# Changes to a minibinder against a bacterial DUF1499 domain-containing protein

The target is a DUF1499 domain-containing protein from bacteria.

Target sequence: MRLLSAHAVSMNRLLALVSAMIITSAYGAELPPCPASPNCVCSQAKDSHRIAPFSIKGDPDQALRRLHALLLERSDTTVIAVDQDLIKVEFRTLLGFVDDGVFLLDRELAVIHLRSAARLGYWDLGKNRRRMEEIRRQFEQP

Starting binder sequence: DEREELERGLRGYYERHGDTVTIDDRYMTVVSPEGEVEEGPRELFDDPEMRAMARELLAEDAAAQ

The two are predicted to dock like this:
């Protein structure tokens, strides 16, 4: 057996560990900024990309679990990852356009920050903002 | 004219949601009630994918009414 075979097995294990750590670290504190194009909204933006974060009533962990359940009920939404304070989703239209959604719990401010962005195109015609407002209405209902 | 038809439909859509729409020679500009501005060149509606996105949006809006 050659040394390359043993090395290749070791590299596969290392790659898996690195991937897990990168995912966890990438979503710990801040949402990625929006690009310049008008196809992204983010609650941490200070320009025209800004959208209000979701307001939390009661326990933050229960609030995030309720948001997760609401997202699972949407026919256009696939939940990609769930972490302690983070939910990552893909929104898909009937024609196959994909928008990426990220929700980040902020316990100190009692809000859920959000980012929703189209993968392709220049202008989303306001779709990402409208979808976030639809989800807000369901989430913030008494 | 397909471009003009889509632009008329989008104007109606935005206005039903409270936005103000201006269409000039080069741009469609949408201003929300809060004063936020979005703008896109009208040439985008020459792109088949952009037209498909606009038609999908308008069809979803019509179904919701």
């Amino acid at each position: 057996m050659r040394l390359l075979s043993a090395h290749a097995v070791s590299m596969n294990r290392l790659l898996a560990l690195v991937s897990a750590m990168i995912i966890t670290s990438a979503y710990g504190a801040e949402l990625p900024p929006c690009p310049a194009s008008p196809n992204c909204v983010c609650s941490q933006a200070k320009d025209s990309h800004r959208i209000a974060p979701f307001s939390i009533k009661g326990d933050p962990d229960q609030a995030l679990r309720r948001l997760h359940a609401l997202l699972l009920e949407r026919s256009d939404t696939t939940v990609i990852a769930v972490d302690q304070d983070l939910i990552k989703v893909e929104f898909r239209t009937l024609l196959g356009f994909v928008d990426d959604g990220v929700f980040l719990l902020d316990r100190e401010l009692a809000v859920i920050h959000l980012r929703s962005a189209a993968r392709l195109g220049y202008w989303d015609l306001g779709k990402n903002r409208r979808r976030m407002e639809e989800i807000r209405r369901q989430f913030e209902q008494p | 004219d397909e471009r003009e038809e889509l632009e008329r439909g989008l104007r109606g859509y935005y206005e039903r949601h409270g936005d103000t729409v201006t269409i000039d020679d080069r741009y469609m500009t949408v201003v929300s009630p809060e004063g936020e501005v979005e703008e896109g060149p009208r040439e985008l509606f020459d792109d088949p994918e952009m037209r498909a996105m606009a038609r999908e949006l308008l069809a979803e809006d019509a179904a919701a009414q």

All structures here are predicted, and every binding outcome is computed from them rather than measured.

1. E38F/E56L, made on the starting design as the first template, is computed to be strongly unfavorable. In the template, binder Glu38 on strand 3 hydrogen-bonds to target Trp123, while binder Glu56 on helix 3 hydrogen-bonds to target Thr93 and the backbone of Leu94 and Leu95. Neither new side chain can form these bonds, a plausible cause, although the variant cannot be placed reliably on the target.

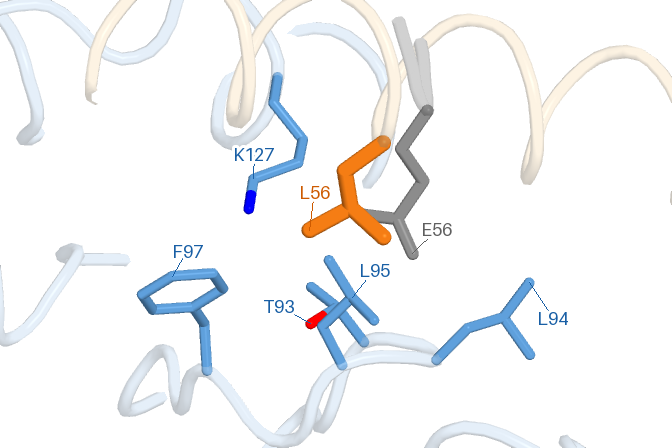
Binder change E56L is shown with the old side chain in gray, the new one in orange, and target residues including Thr93, Leu94 and Leu95 in blue. Here and below, any dashes link polar atoms that lie close in one sampled model; the discussion ignores those that don't recur across predictions.

2. With E36R/M50Q, the modelled interaction gets much stronger. On helix 3, binder Met50 rests against target Trp123 and Leu125, whereas Gln50 hydrogen-bonds to the Trp123 backbone. On strand 3, binder Arg36 still touches target Arg129 but replaces a salt bridge with a pairing of like charges. The backbone bond is the easier explanation, though neither change is tested alone. This design becomes the template.

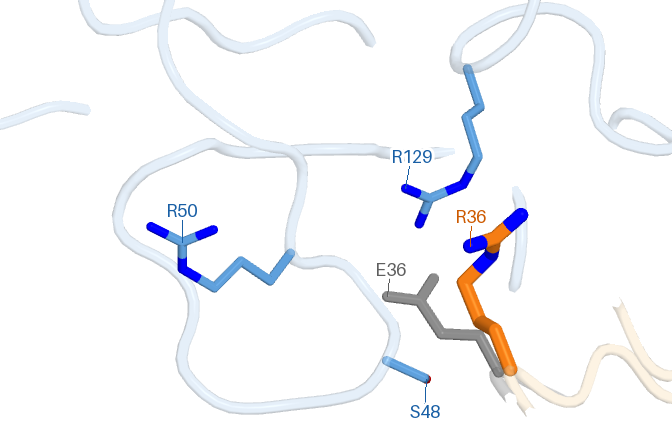
E36R is shown with target Ser48, Arg50 and Arg129.

3. T22E/E38V leaves predicted binding about the same. Binder position 22, on strand 1, has no lasting contact with the target before or after. Binder Val38 gives up the hydrogen bond to target Trp123, but lies against that ring and target Pro38 and removes a negative charge near target Asp124. These effects may cancel, and the template is kept.

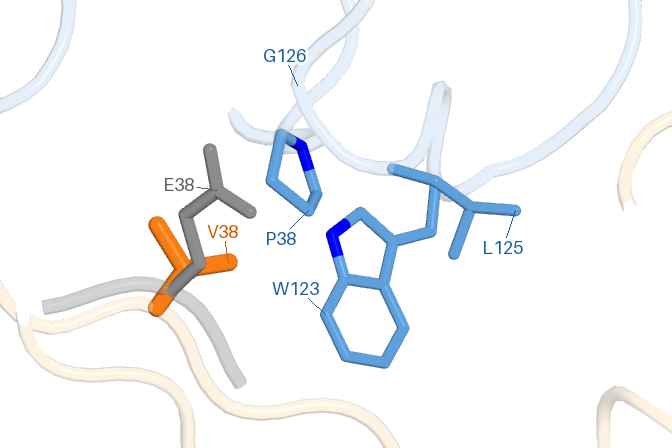
E38V is shown with target Pro38 and Trp123.

4. The R36E/M53V variant is expected to be a much weaker binder. The restored binder Glu36 only grazes target Arg129, without recovering its salt bridge. On helix 3, binder Val53 meets target Phe97 as methionine does, but binder Val30 and Phe45 lose contact with target Trp123. Valine branches close to the backbone and suits helices poorly, so it may disturb how the binder sits.

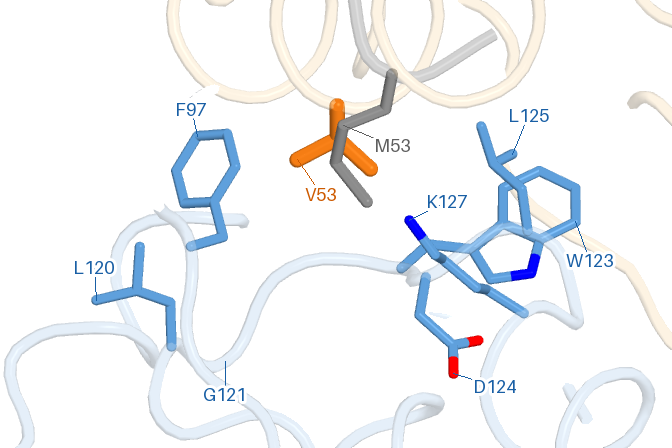
M53V is shown with target Phe97, Leu120 and Lys127.

5. L10Y/G40L is predicted to bind far more weakly. Binder Tyr10, on helix 1, keeps leucine's contact with target Leu125 and adds a hydrogen bond to the Trp123 backbone, while binder Leu40 on strand 3 presses on that tryptophan. However, binder Tyr14 loses its bond to the Leu125 backbone, and binder Glu38 lets go of Trp123. Two larger side chains may crowd this target loop.

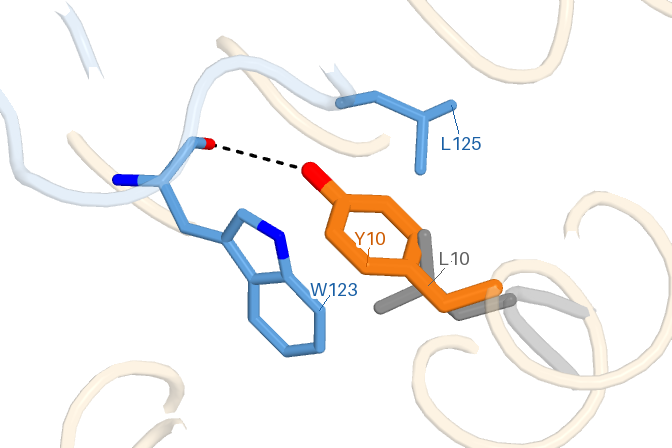
L10Y is shown with target Trp123 and Leu125, the old binder overlaid on the new pose.

6. For Y13R/Q50M, the modelled interaction gets much weaker. In the template, binder Tyr13 on helix 1 lies against target Arg130 and hydrogen-bonds to it. Arginine would bring a like charge there, and methionine cannot reproduce the bond from binder Gln50 to the target backbone. These explanations are tentative, since the variant has no dependable predicted placement.

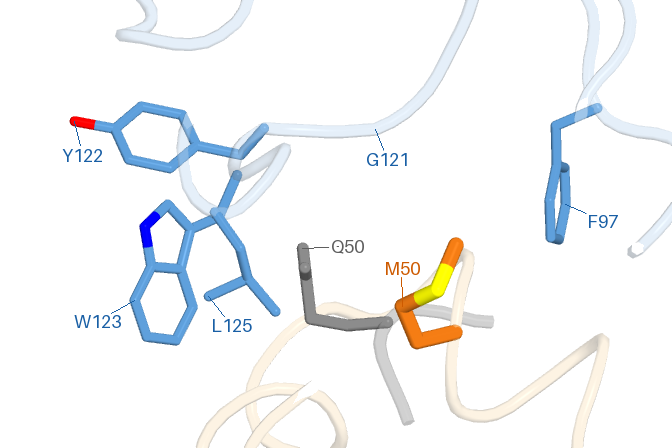
Q50M is shown with target Tyr122, Trp123 and Leu125.

7. F45I/Q50M/M53W is computed to be highly unfavorable. The template's Phe45, on helix 2, touches target Trp123 and Leu125, its Gln50 bonds to the Trp123 backbone, and its Met53 meets target Phe97. The changes shrink the first side chain, remove the amide of the second and enlarge the third. The resulting complex is too uncertain to show which matters most.

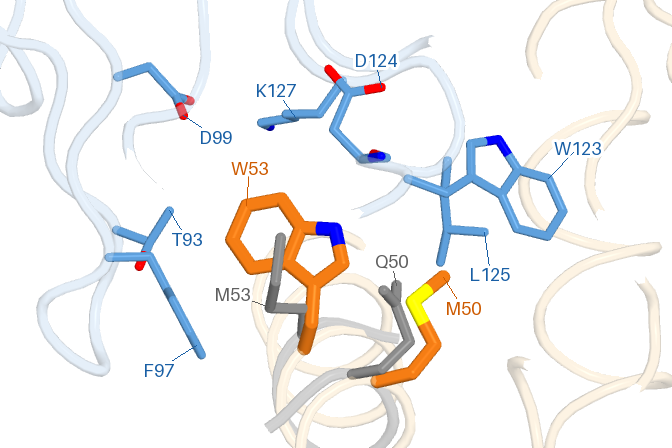
M53W and Q50M are shown with target Phe97, Trp123 and Leu125.

8. With E38I/M53I, the design is predicted to bind much more weakly. Binder Ile38 retains contact with target Trp123 without the hydrogen bond, and binder Ile53 still touches target Phe97. Nearby, binder Val30, Glu49 and Ala52 lose their contacts with target Trp123, Leu120 and Phe97, respectively. As in trial 4, a beta-branched residue at position 53 may fit poorly, although Ile38 could also contribute.

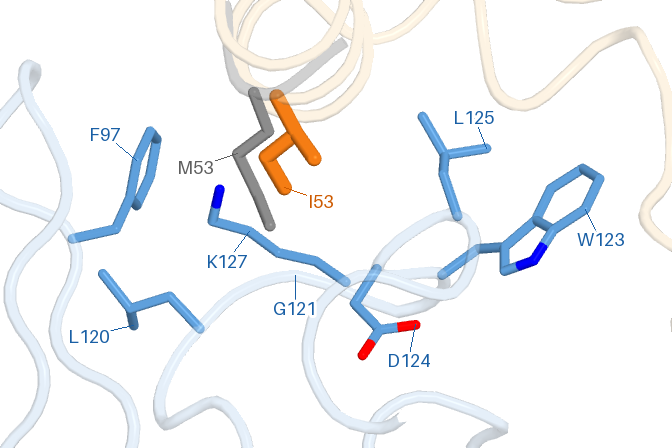
M53I is shown with target Phe97, Leu120 and Trp123.

9. Y14F/E49I/M53L is predicted to bind more tightly. Binder Phe14, on helix 1, stays against target Leu125 without tyrosine's hydrogen bond. On helix 3, binder Leu53 keeps the contact with target Phe97, while Ile49 only brushes target Phe97, Leu120 and Gly121, the first two of which glutamate contacts more fully. Binder Gln50 gains a bond to the backbone of target Tyr122 and packing against Trp123, which may explain the improvement. All three changes enter the template.

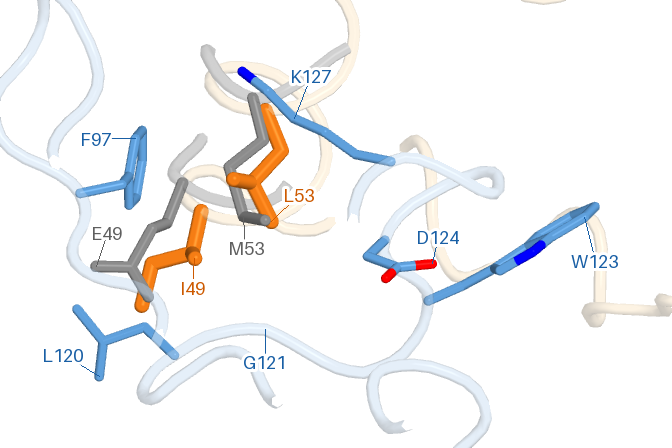
M53L and E49I are shown with target Phe97, Leu120 and Gly121.

10. Y13W/E39W is computed to be unfavorable. Binder Trp13 still lies against target Arg130 but lacks tyrosine's hydrogen bond to it. Binder position 39, on strand 3, makes only glancing contact with either side chain, and binder Gln50 loses its packing against target Trp123. The missing tyrosine hydroxyl is a likely contributor.

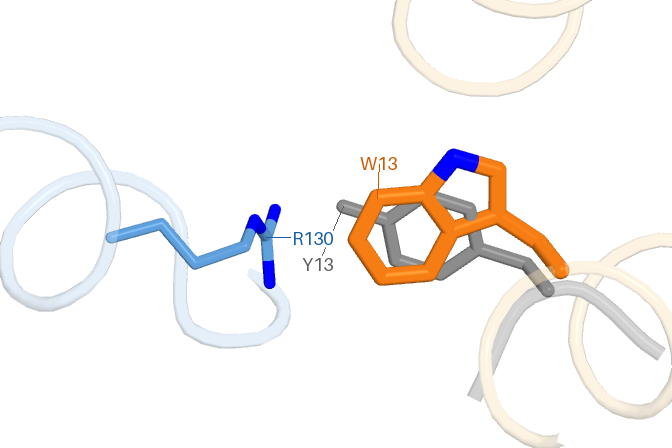
Y13W is shown with target Arg130.

11. The E38L/E56L variant is expected to be a far weaker binder. Both leucines find nonpolar contacts, binder Leu38 with target Trp123 and Leu125, and binder Leu56 with target Thr93 and Leu95. Yet every hydrogen bond from the two glutamates to the target is gone. Packing apparently cannot compensate, perhaps because the target backbone at Leu94 and Leu95 is left without a polar partner.

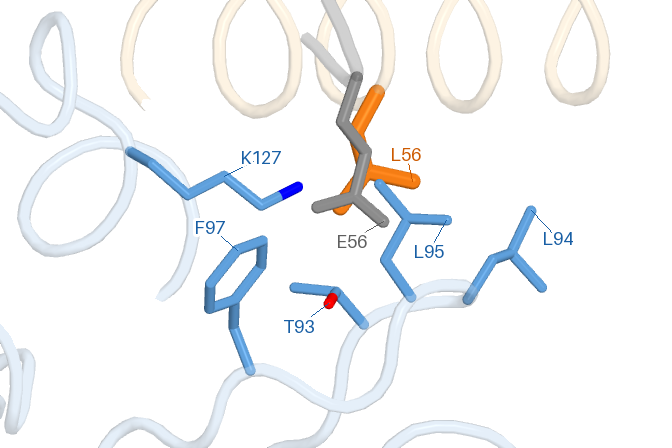
E56L is shown with target Thr93, Leu94 and Leu95.

12. With R36W/Q50W, the modelled interaction gets far weaker. Binder Trp36 remains against target Arg129, now without a like charge. Binder Trp50 keeps a bond to the backbone of target Trp123 and reaches Leu125, but loses glutamine's bond to Tyr122. Binder Phe45 also parts from both Trp123 and Leu125, suggesting that the bulky ring at position 50 displaces neighboring packing.

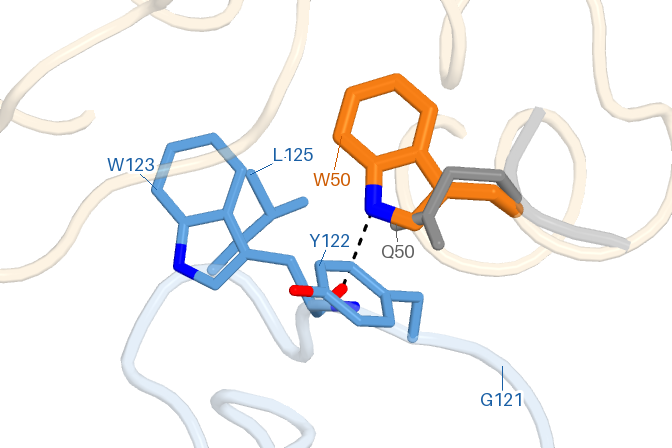
Q50W is shown with target Tyr122, Trp123 and Leu125.

13. E38I/E56M is computed to be strongly unfavorable. Binder Ile38 sits against target Pro38 and Trp123, and binder Met56 spreads across target Thr93, Leu95 and Phe97, but neither replaces the glutamates' hydrogen bonds. Because trial 3 tolerates the loss of Glu38, the loss of Glu56 is the likelier common cause in trials 1, 11 and 13. Nonpolar residues larger than valine at position 38 may add to the cost.

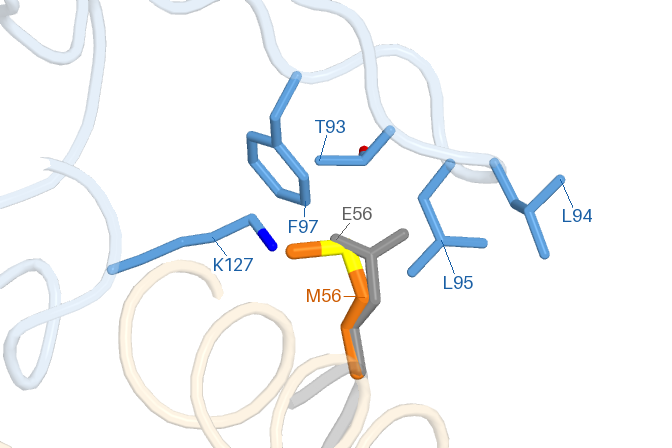
E56M is shown with target Thr93, Leu95 and Phe97.

14. Q50M/L53R leaves the modelled interaction essentially unchanged. Binder Met50 trades two hydrogen bonds to the target backbone for packing against Gly121, Trp123 and Leu125. Binder Arg53 stays on target Phe97 while adding a salt bridge to Asp99 and a bond to the Leu120 backbone. Polar gains at one position may offset losses at the other, and the template is retained.

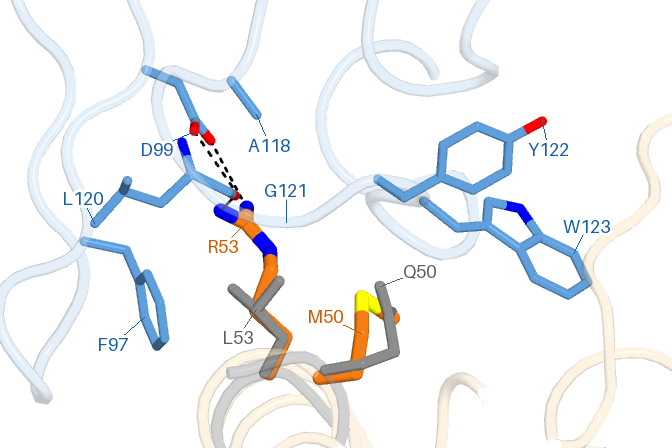
L53R and Q50M are shown with target Phe97, Asp99, Leu120 and Trp123.

15. A52L/L57E, with both changes on helix 3, is predicted to bind more weakly. Binder Leu52 loses alanine's contact with target Phe97 and scarcely reaches Leu95. Binder Glu57 forms a salt bridge with target Lys127 but gives up leucine's contact with target Leu125, which binder Leu10 also leaves. The new charge pair seems a poor exchange for this nonpolar packing.

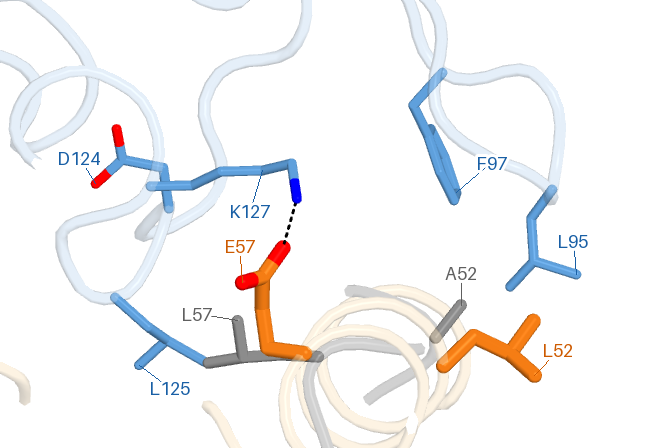
L57E and A52L are shown with target Leu95, Phe97, Leu125 and Lys127.

16. The E38V/G40V variant is expected to be a stronger binder. Binder Val38 again exchanges a hydrogen bond for purely nonpolar contact with target Pro38 and Trp123. Binder Val40 settles against target Tyr122 and Trp123, where glycine makes almost no contact. The neutral result with E38V in trial 3 points toward Val40, but that trial has a different template and partner change, so the credit stays with the pair. Both join the template.

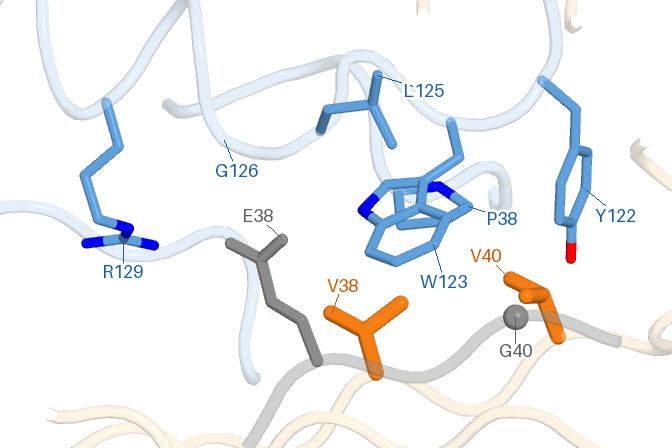
E38V and G40V are shown with target Pro38, Tyr122 and Trp123.

17. For F14Y/L53E, the modelled interaction gets weaker. Binder Tyr14 regains its bond to the backbone of target Leu125, and binder Glu53 adds a salt bridge to target Lys127 while still touching Phe97. These gains do not explain the result. The cost may lie elsewhere, as binder Tyr13 and Ile49 lose packing against target Arg130 and Leu120, and binder Gln50 loses its bond to target Tyr122.

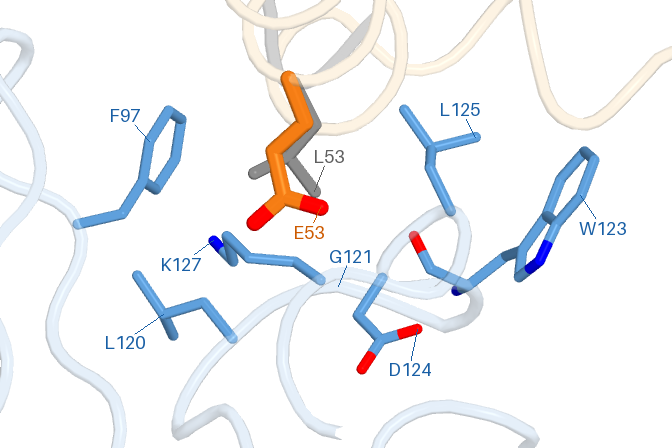
L53E is shown with target Phe97 and Lys127.

18. Q50N/A54L is predicted to bind much more weakly. Binder Asn50, one carbon shorter than glutamine, bonds to the backbone of target Tyr122 but no longer to Trp123. On helix 3, binder Leu54 presses against target Trp123 and Leu125, where alanine only skims the latter. Binder Val40 and Ile49 lose contact with target Tyr122 and Leu120, so shorter reach and added bulk may together shift the fit.

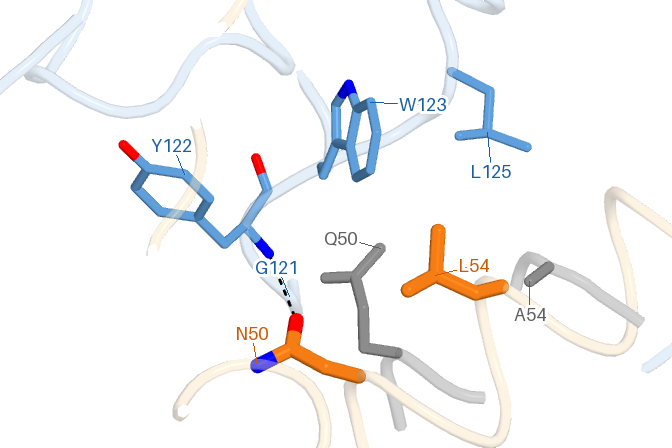
Q50N and A54L are shown with target Tyr122, Trp123 and Leu125.

The best design overall is the template from trial 16, which carries Y14F/E36R/E38V/G40V/E49I/M50Q/M53L. It is predicted to bind far more tightly than the starting design, and its interface is modelled with confidence.

Final binder sequence: DEREELERGLRGYFERHGDTVTIDDRYMTVVSPEGRVVEVPRELFDDPIQRALARELLAEDAAAQ

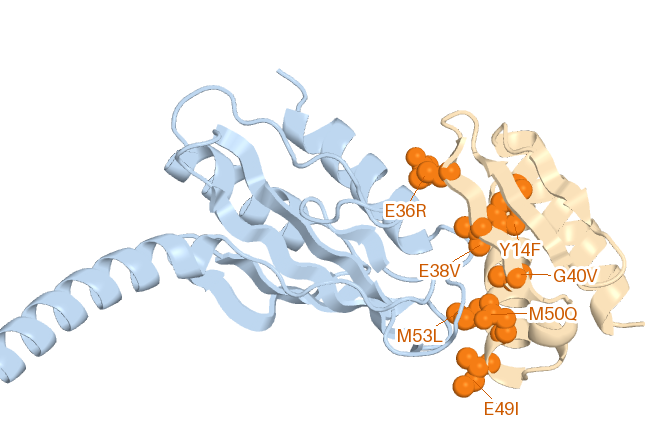
The final complex is shown with the target in pale blue, the binder in pale orange, and side chains that differ from the start as orange spheres.

The predictions favor a binder that surrounds the target loop from Tyr122 to Leu125 with well-fitted nonpolar side chains. Binder Phe14, Met28, Val30, Val38, Val40, Leu44 and Phe45 gather around target Trp123, while binder Leu10, Phe14 and Leu57 cover target Leu125. Alongside them, binder Ala52 and Leu53 meet target Phe97, and binder Ile49 meets target Leu120.

They also favor three polar anchors on the binder: tyrosine at 13 for target Arg130, glutamine at 50 for the backbone of target Tyr122 and Trp123, and glutamate at 56 for target Thr93 and the Leu95 backbone. Methionine at 50 is tolerated when paired with arginine at 53, and binder Arg36 is accepted despite the like charge of target Arg129.

Since every trial combines changes, the cautions are inferences. The predictions disfavor binders with a nonpolar residue at 56, a beta-branched or very bulky one at 53, tryptophan or asparagine at 50, or nonpolar side chains larger than valine at 38 and 40. They likewise disfavor the designs that trade leucine at 53 or 57 for a salt bridge to target Lys127.